Designing a minibinder for a plant defensin-like protein

The target is putative defensin-like protein 237, a small, cysteine-rich protein from Arabidopsis thaliana. The binding site centers on an exposed strand, flanked by loops and helical segments.

Target sequence: QAKKKRCPIGLHTYGKCGTDRAKFCFSEIESKLSFSKQVLNTISSCRCDDDRQGNKDLYWCQCDRREGRPCPAN

Starting binder, 75 residues: MSKEERQRRFDEIYEKLAKGKIKLTPDNEPPKDENYVFIDAELEGDLVTVFWRHKTLPITAWVTVSLLAAEEALA

Predicted structure:
């Protein structure tokens, strides 16, 4: 049974999550994706999951966003 | 609203995104770095997820917003 998505913003690329996963994830989104301040200000929490594939280290970053017009309450 | 109506509204959004006429994701501006290009969008219930990929690096990004927000951004 698939878990319902909220209104995430995310990133998948080479790297490892490390120990401070939430801070790493927000920093990566901020530095790599060049979203506007308006978009970045909607981010409330982040998760990071390592996704090693063969000899390549990848990770998934996914951040929740606050309820509001782009991300309505359930 | 029926699933068929939701799908029709989403298909219109997808066409606009695929044509590149509007760089704006719903209430979320596209990445300002011109190296990111639209690759796909998905509908799940009343939510739309838009995906971009970096032209030269193996970086994929996404944003999920409501269908209504997507339509308003592209109107």
């Amino acid at each position: 049974q698939a878990k319902k998505k909220r209104c995430p913003i995310g990133l998948h690329t080479y790297g490892k999550c490390g120990t401070d996963r939430a801070k790493f994830c927000f920093s990566e989104i901020e530095s790599k994706l060049s979203f506007s301040k308006q978009v970045l200000n909607t981010i409330s929490s982040c998760r990071c999951d390592d996704d090693r594939q063969g000899n390549k280290d990848l990770y998934w970053c996914q951040c929740d966003r606050r309820e509001g017009r782009p991300c309505p309450a359930n | 609203m029926s699933k068929e109506e939701r799908q029709r509204r989403f298909d219109e959004i997808y066409e606009k995104l695929a044509k590149g006429k509007i760089k704006l994701t719903p209430d979320n501006e596209p990445p300002k770095d011109e190296n990111y290009v639209f690759i796909d969008a998905e509908l799940e219930g009343d939510l739309v997820t838009v995906f971009w990929r970096h032209k030269t690096l193996p970086i994929t990004a996404w944003v999920t917003v409501s269908l209504l927000a997507a339509e308003e951004a592209l109107a």

All structures here are computed, and each effect on binding is judged by a model rather than measured.

At the start, the binder's third strand lies along the target, with binder Thr60, Trp62 and Thr64 making backbone hydrogen bonds to target His12, Gly10 and Pro8. A binder loop reaches over target Leu33 and Phe35, and the binder's second helix sits by target Arg69. Each mutant is made from the best binder so far, called the reference.

The first mutation is V65M, where the binder's third strand rests on target Pro70. If the binder takes it on, its engagement with the target is predicted to suffer. Methionine only grazes target Cys7 and Pro70, and binder Trp62 loses its hydrogen bond to target Gln62. The longer side chain may unsettle the strand.

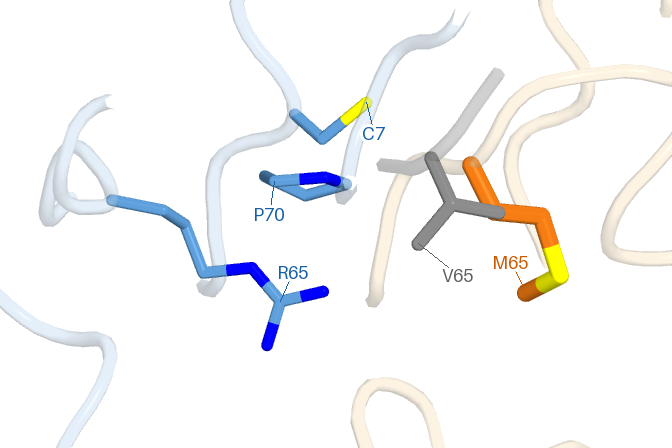
V65M near target Cys7, Arg65 and Pro70, with the old side chain gray, the new one orange and target residues blue. Here and below, any dashes link polar atoms that lie close in one sampled model; only those that persist from model to model count as bonds in the text.

W62F changes a tryptophan that covers target Gly10, Leu11, His12 and Trp60 and hydrogen-bonds to Gln62. Predicted affinity improves, and this mutant becomes the reference. Phenylalanine keeps the backbone pairing, gives up target His12 and the side-chain hydrogen bond, and adds packing against target Pro8, Ile9 and Gln62. The smaller ring may sit more comfortably over the glycine.

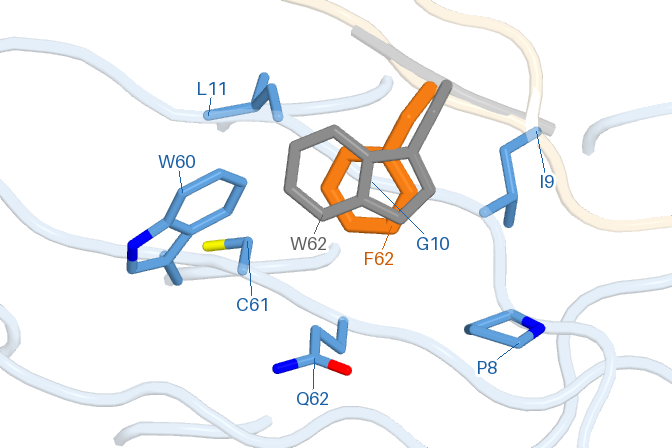
W62F among target Pro8, Ile9, Gly10, Leu11, Trp60 and Gln62.

Next come N28D, Y36F and T64A. Binder Asn28 skims the target, Tyr36 hydrogen-bonds to the backbone of target Lys32, and Thr64 lies against target Cys7 and Pro8. With these mutations, the binder is expected to bind about as tightly, so the reference stays. Asp28 gains a salt bridge to target Arg69, Phe36 loses the hydrogen bond, and Ala64 keeps the packing. Gain and loss may cancel.

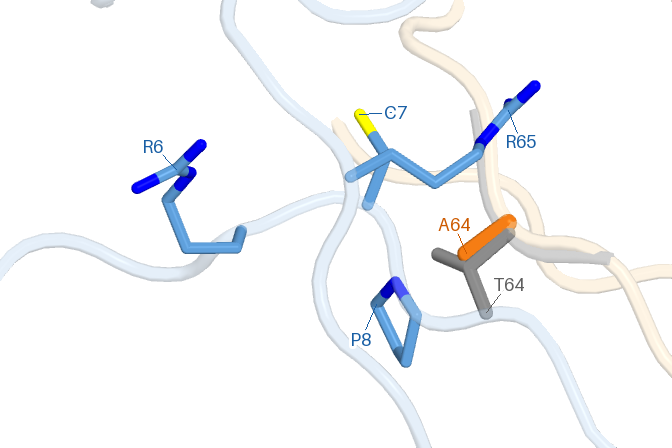
T64A beside target Arg6, Cys7, Pro8 and Arg65.

E29F replaces a loop glutamate that brushes target Phe35, Ser36 and Val39. It leaves modelled binding essentially unchanged and is not kept. The ring settles against target Leu33 and Phe35, but the loop loses a backbone hydrogen bond to target Ser34, perhaps offsetting that.

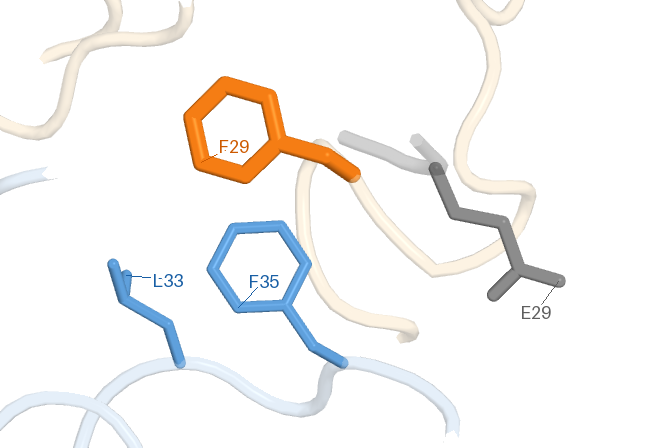
E29F near target Leu33 and Phe35, with the old binder laid onto the new pose.

P58Y alters a proline just before the third strand, which touches target Tyr14 and bonds through its backbone to target Thr13. With tyrosine there, predicted engagement is preserved, and the reference stands. The ring also reaches target Leu58, while the strand's far end loses contact with target Pro70, a possible trade-off.

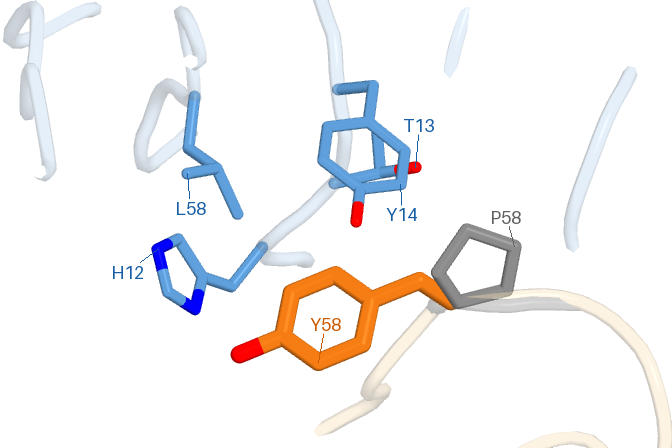
P58Y beside target His12, Thr13, Tyr14 and Leu58.

V63Y changes a strand valine nestled against target Ile9 and Phe35. Computed affinity declines from the reference. Tyrosine retains only Ile9, and neighboring binder Phe62 slips off target Pro8 and Ile9. The space probably suits a compact hydrophobic side chain.

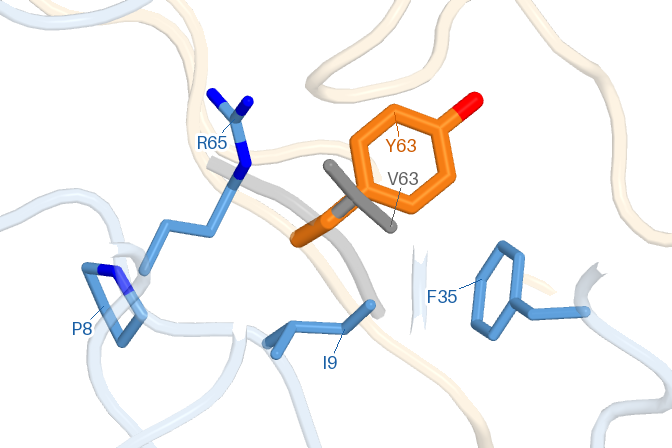
V63Y among target Pro8, Ile9, Phe35 and Arg65.

D33H, D46E and A69W change residues that, respectively, graze target Ser34, form a salt bridge with target Lys5 and rest on target Pro70. The binder is expected to hold about as tightly, and none is carried forward. His33 makes no lasting contact, Glu46 keeps the bridge, and Trp69 covers target Arg69 and Pro70. Losses elsewhere, including the loop's backbone bond to target Ser34, may balance the added packing.

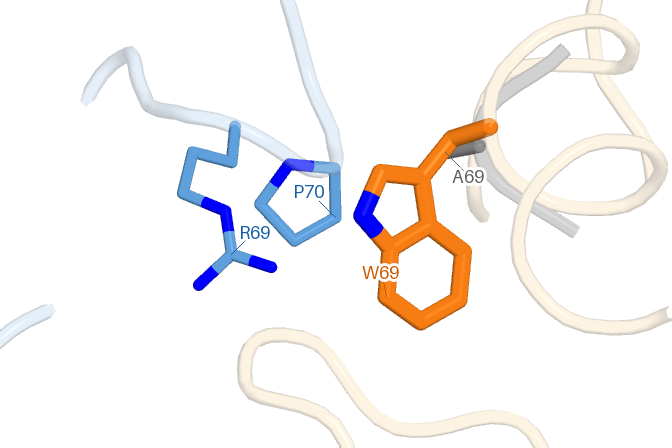
A69W next to target Arg69 and Pro70.

Another mutant combines P26A, V50T and F62W. Binder Pro26 touches target Gln38, Val50 has no steady partner, and Phe62 lies over target Gly10. The set leaves predicted binding about the same and is dropped. Tryptophan recovers its earlier contacts, while Ala26 and Thr50 make none that last. Since W62F helps alone, either the other mutations compensate or phenylalanine's advantage depends on context.

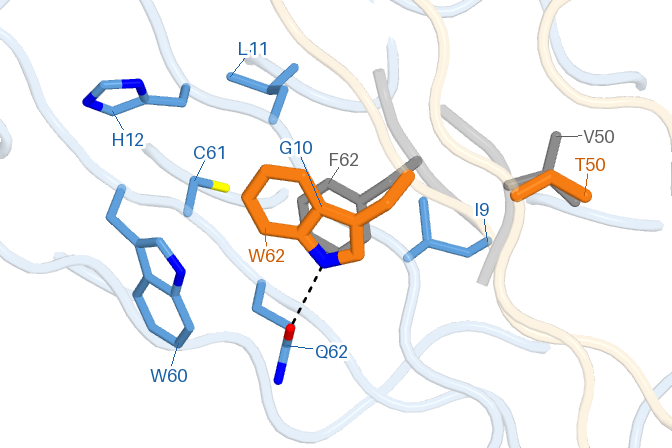
F62W and V50T with target Gly10, Leu11, His12, Trp60 and Gln62.

E29F, P31L and A69Y are tried together. Binder Glu29 only skims the target, Pro31 leans on target Phe35, and Ala69 on target Pro70. If the binder takes on all three, its engagement is predicted to be enhanced, making this the new reference. Tyr69 spreads over target Arg69 and Pro70, Leu31 stays on Phe35, and Phe29 has no settled contact. More nonpolar coverage may help, but no single mutation can take the credit.

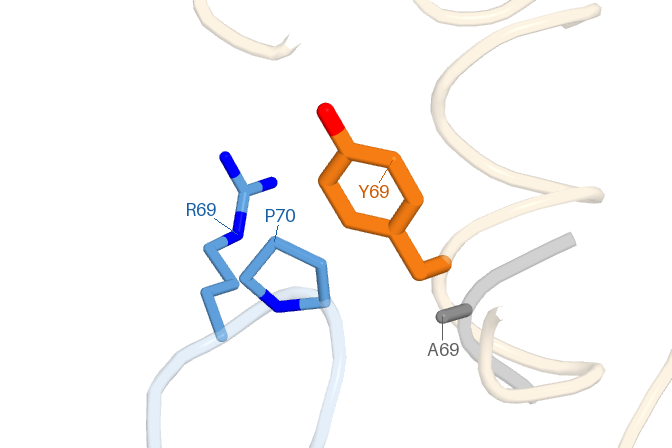
A69Y next to target Arg69 and Pro70.

T60I changes a threonine whose backbone pairs with target His12. Predicted affinity shows no real departure from the reference, which is retained. Isoleucine makes the same bond, probably because both beta-branched residues suit a strand and the contact needs no hydroxyl.

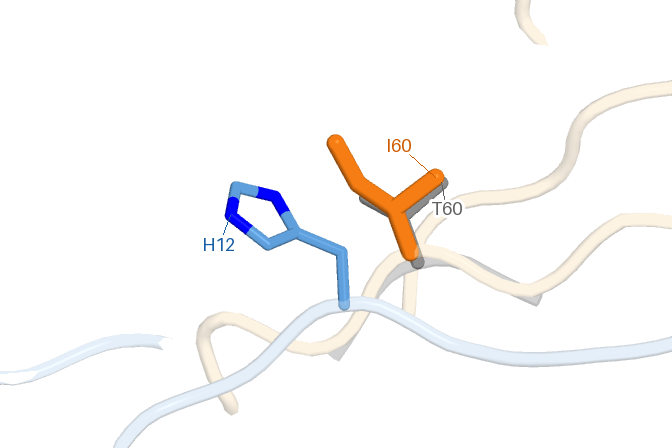
T60I opposite target His12.

In P30F, K32D and P58K, the first two positions have no steady target partner, while binder Pro58 meets target Thr13 and Tyr14. With these mutations, the binder is expected to bind more tightly, and all three join the reference. Lys58 keeps proline's contacts, and Phe30 and Asp32 lightly touch target Phe35 and Ser34, respectively. Binder Phe29 now lies against target Val39, Thr42 and Arg65, so the gain may come from a reseated loop.

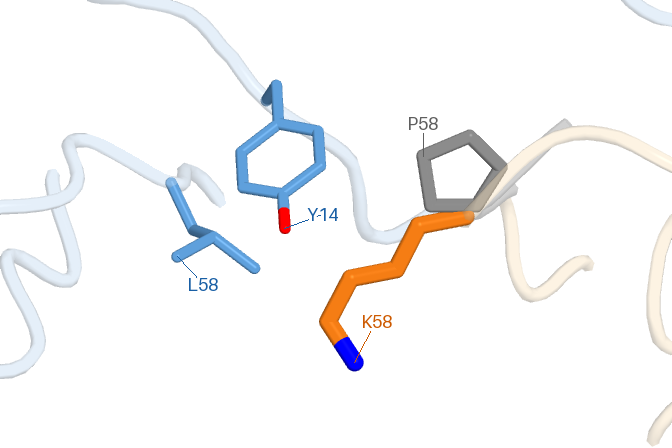
P58K beside target Tyr14 and Leu58.

K58F, T64W and E72R follow. Binder Lys58 rests on target Tyr14, Thr64 on target Cys7 and Pro8, and Glu72 forms a salt bridge with target Arg69. Together they greatly weaken predicted binding. Phe58 adds target Leu58, and Trp64 adds target Arg6 but loses a backbone bond to target Arg65. Arg72 forfeits the salt bridge. Both bulk on the strand and the reversed charge could contribute.

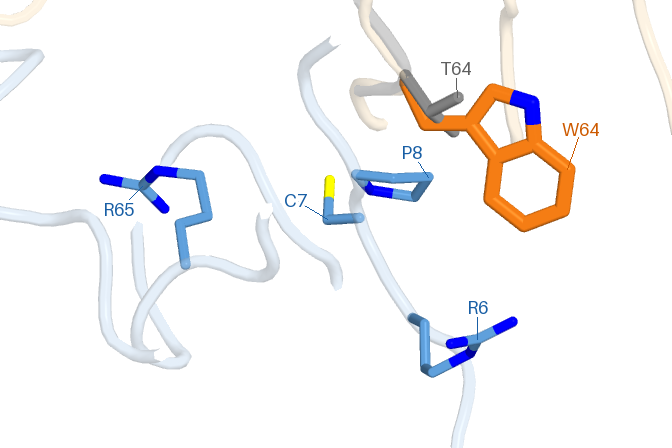
T64W among target Arg6, Cys7, Pro8 and Arg65.

L31I, T60I and A73V change a leucine on target Leu33 and Phe35, the threonine paired with target His12, and a helix alanine with no regular contact. If the binder adopts them, modelled engagement is preserved, so the reference holds. Ile31 keeps only Phe35, Ile60 keeps the pairing, and Val73 finds no partner. These positions seem to tolerate modest swaps.

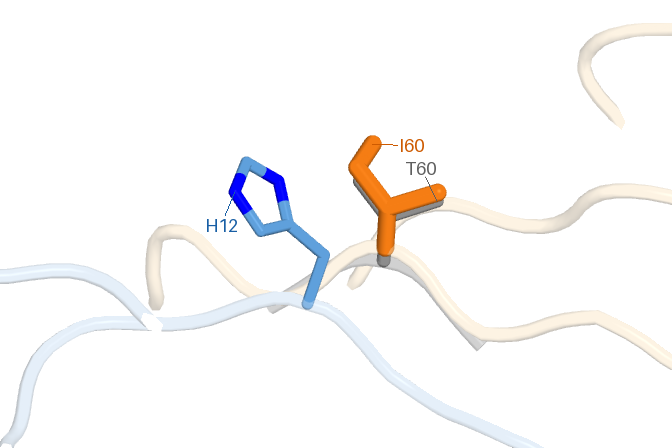
T60I facing target His12.

T64W is then tried alone, replacing the threonine that meets target Cys7, Pro8 and Arg65. Predicted affinity falls far below the reference, so this mutation is enough for a large loss. Tryptophan keeps those local contacts, but binder Asp46, Val63 and Ser66 lose target Lys5, Phe35 and Pro72, respectively. The large ring may lever other parts of the interface apart.

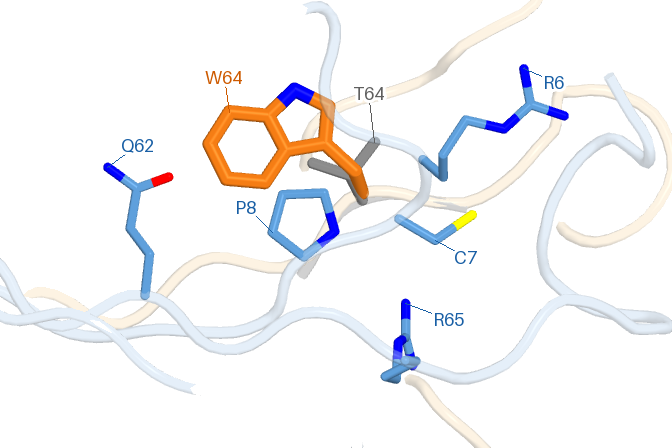
T64W with target Arg6, Cys7, Pro8, Gln62 and Arg65.

L47K, I59Y and F62V all fall in strands. Binder Leu47 skims target Lys5 through Cys7, Ile59 meets target Thr13 and Lys32, and Phe62 covers the patch around target Gly10. With this set, the binder is expected to bind far less tightly. It cannot be placed reliably on the target, so there are no new contacts to read. Losing the central ring is a plausible cause, though it is not isolated.

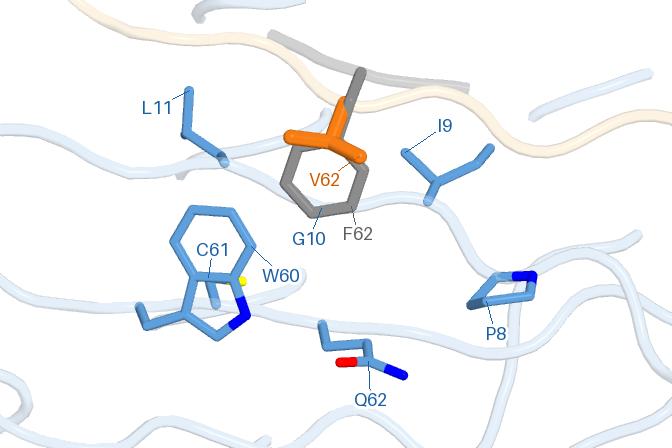
F62V with target Pro8, Ile9, Gly10, Leu11, Trp60 and Gln62.

T25A, K58P and T60G change a loop threonine without a steady partner, the lysine on target Tyr14 and the threonine paired with target His12. The combination weakens computed binding. These positions keep their contacts, but binder Phe62 loses target Leu11, and Thr64 its bond to target Arg65. Flexible glycine may loosen the strand, and removing the lysine could also matter.

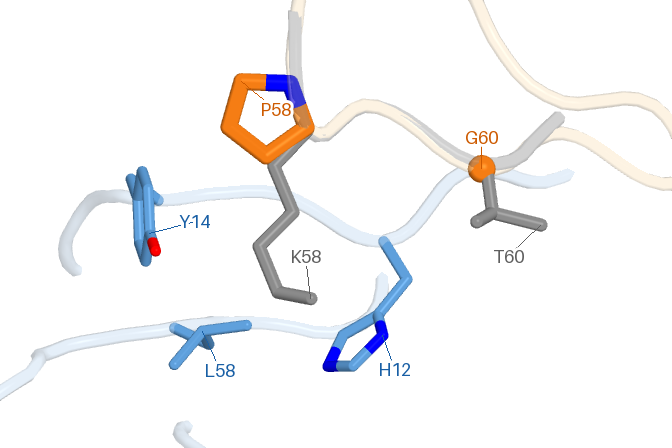
K58P and T60G near target His12, Tyr14 and Leu58.

I59F replaces the isoleucine lying against target Thr13 and Lys32. If the binder takes it on, its engagement is predicted to be impaired. The ring keeps both partners and adds target Leu33, which binder Tyr36 then loses. It may be crowding out an existing contact.

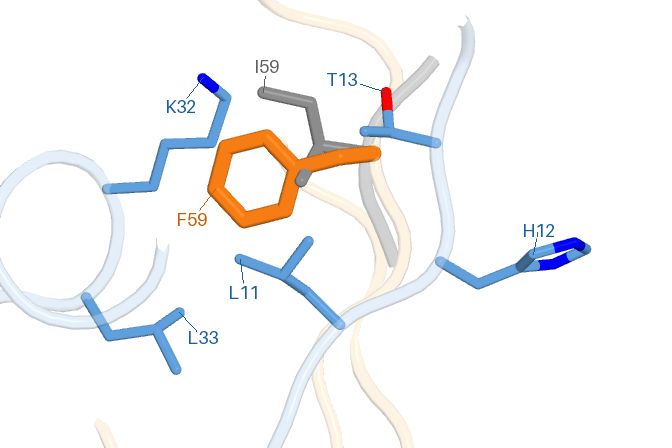
I59F among target Leu11, Thr13, Lys32 and Leu33.

I59Q puts a polar side chain at the same spot by target Thr13 and Lys32. Modelled affinity again declines from the reference. Glutamine touches both, so the local contacts do not explain the drop, although binder Phe62 loses target Leu11. Both substitutions suggest a preference for isoleucine's branched, nonpolar shape.

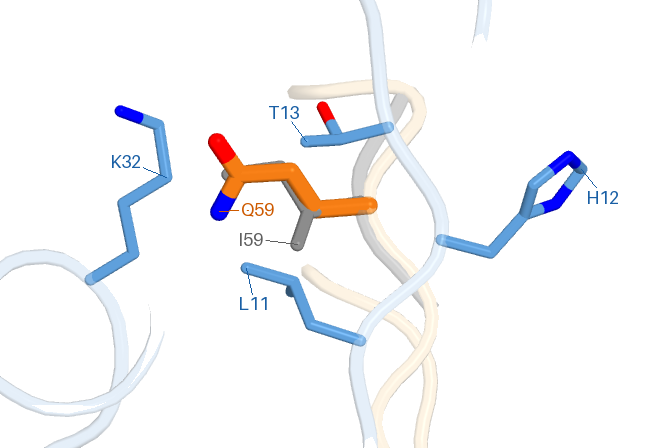
I59Q among target Leu11, His12, Thr13 and Lys32.

F29E, L31Y and K58P alter the loops. Binder Phe29 lies on target Val39, Thr42, Arg65 and Pro70, Leu31 on target Leu33 and Phe35, and Lys58 on target Tyr14. The binder is expected to bind less tightly, though with some doubt. Glu29 trades Thr42 for a salt bridge with Arg65, Tyr31 leaves Leu33 and hydrogen-bonds to the backbone of target Ser34 and Phe35, and Pro58 keeps lysine's contacts. The new polar bonds may not repay the lost hydrophobic packing.

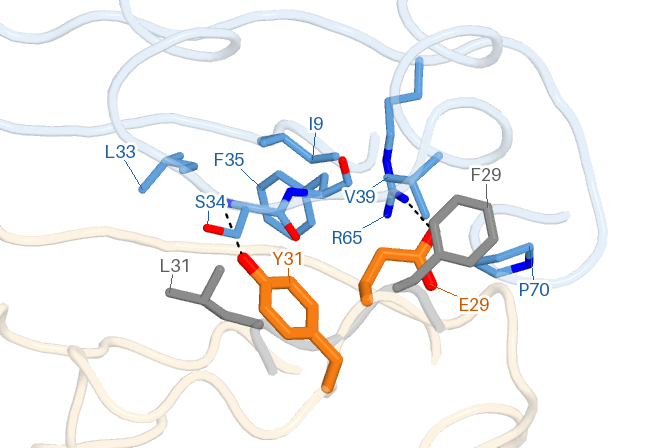
F29E and L31Y with target Leu33, Ser34, Phe35, Val39, Arg65 and Pro70.

The best design overall carries E29F, P30F, P31L, K32D, P58K, W62F and A69Y. It is predicted to bind far better than the starting binder, with moderate confidence in the modelled interface.

Final sequence: MSKEERQRRFDEIYEKLAKGKIKLTPDNFFLDDENYVFIDAELEGDLVTVFWRHKTLKITAFVTVSLLYAEEALA

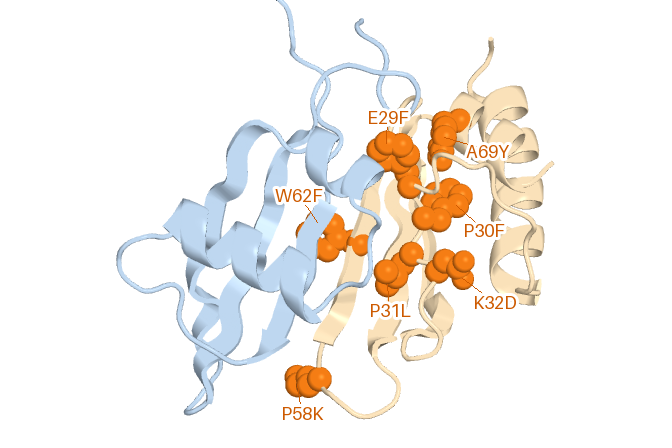
The final complex, with the target pale blue, the binder pale orange and side chains that differ from the start as orange spheres.

For this target, the predictions favor a binder strand whose positions 60, 62 and 64 pair with the backbone of target His12, Gly10 and Pro8. They favor an aromatic ring at 62, with phenylalanine ahead of tryptophan when compared alone. Around it they prefer compact side chains: isoleucine at 59, threonine or isoleucine at 60, valine at 63 and 65, and a small residue such as threonine at 64.

Beyond the strand, the favored design has hydrophobic residues at 29 and 31 facing target Val39, Leu33 and Phe35, lysine at 58, and tyrosine at 69 over target Arg69 and Pro70, although these help only as parts of combinations. Acidic binder residues at 46 and 72 meet target Lys5 and Arg69. The predictions argue against bulkier side chains at 59, 63, 65 and especially 64, and against glutamine at 59. Less directly, they also discourage glycine at 60, losing the ring at 62 and reversing the charge at 72.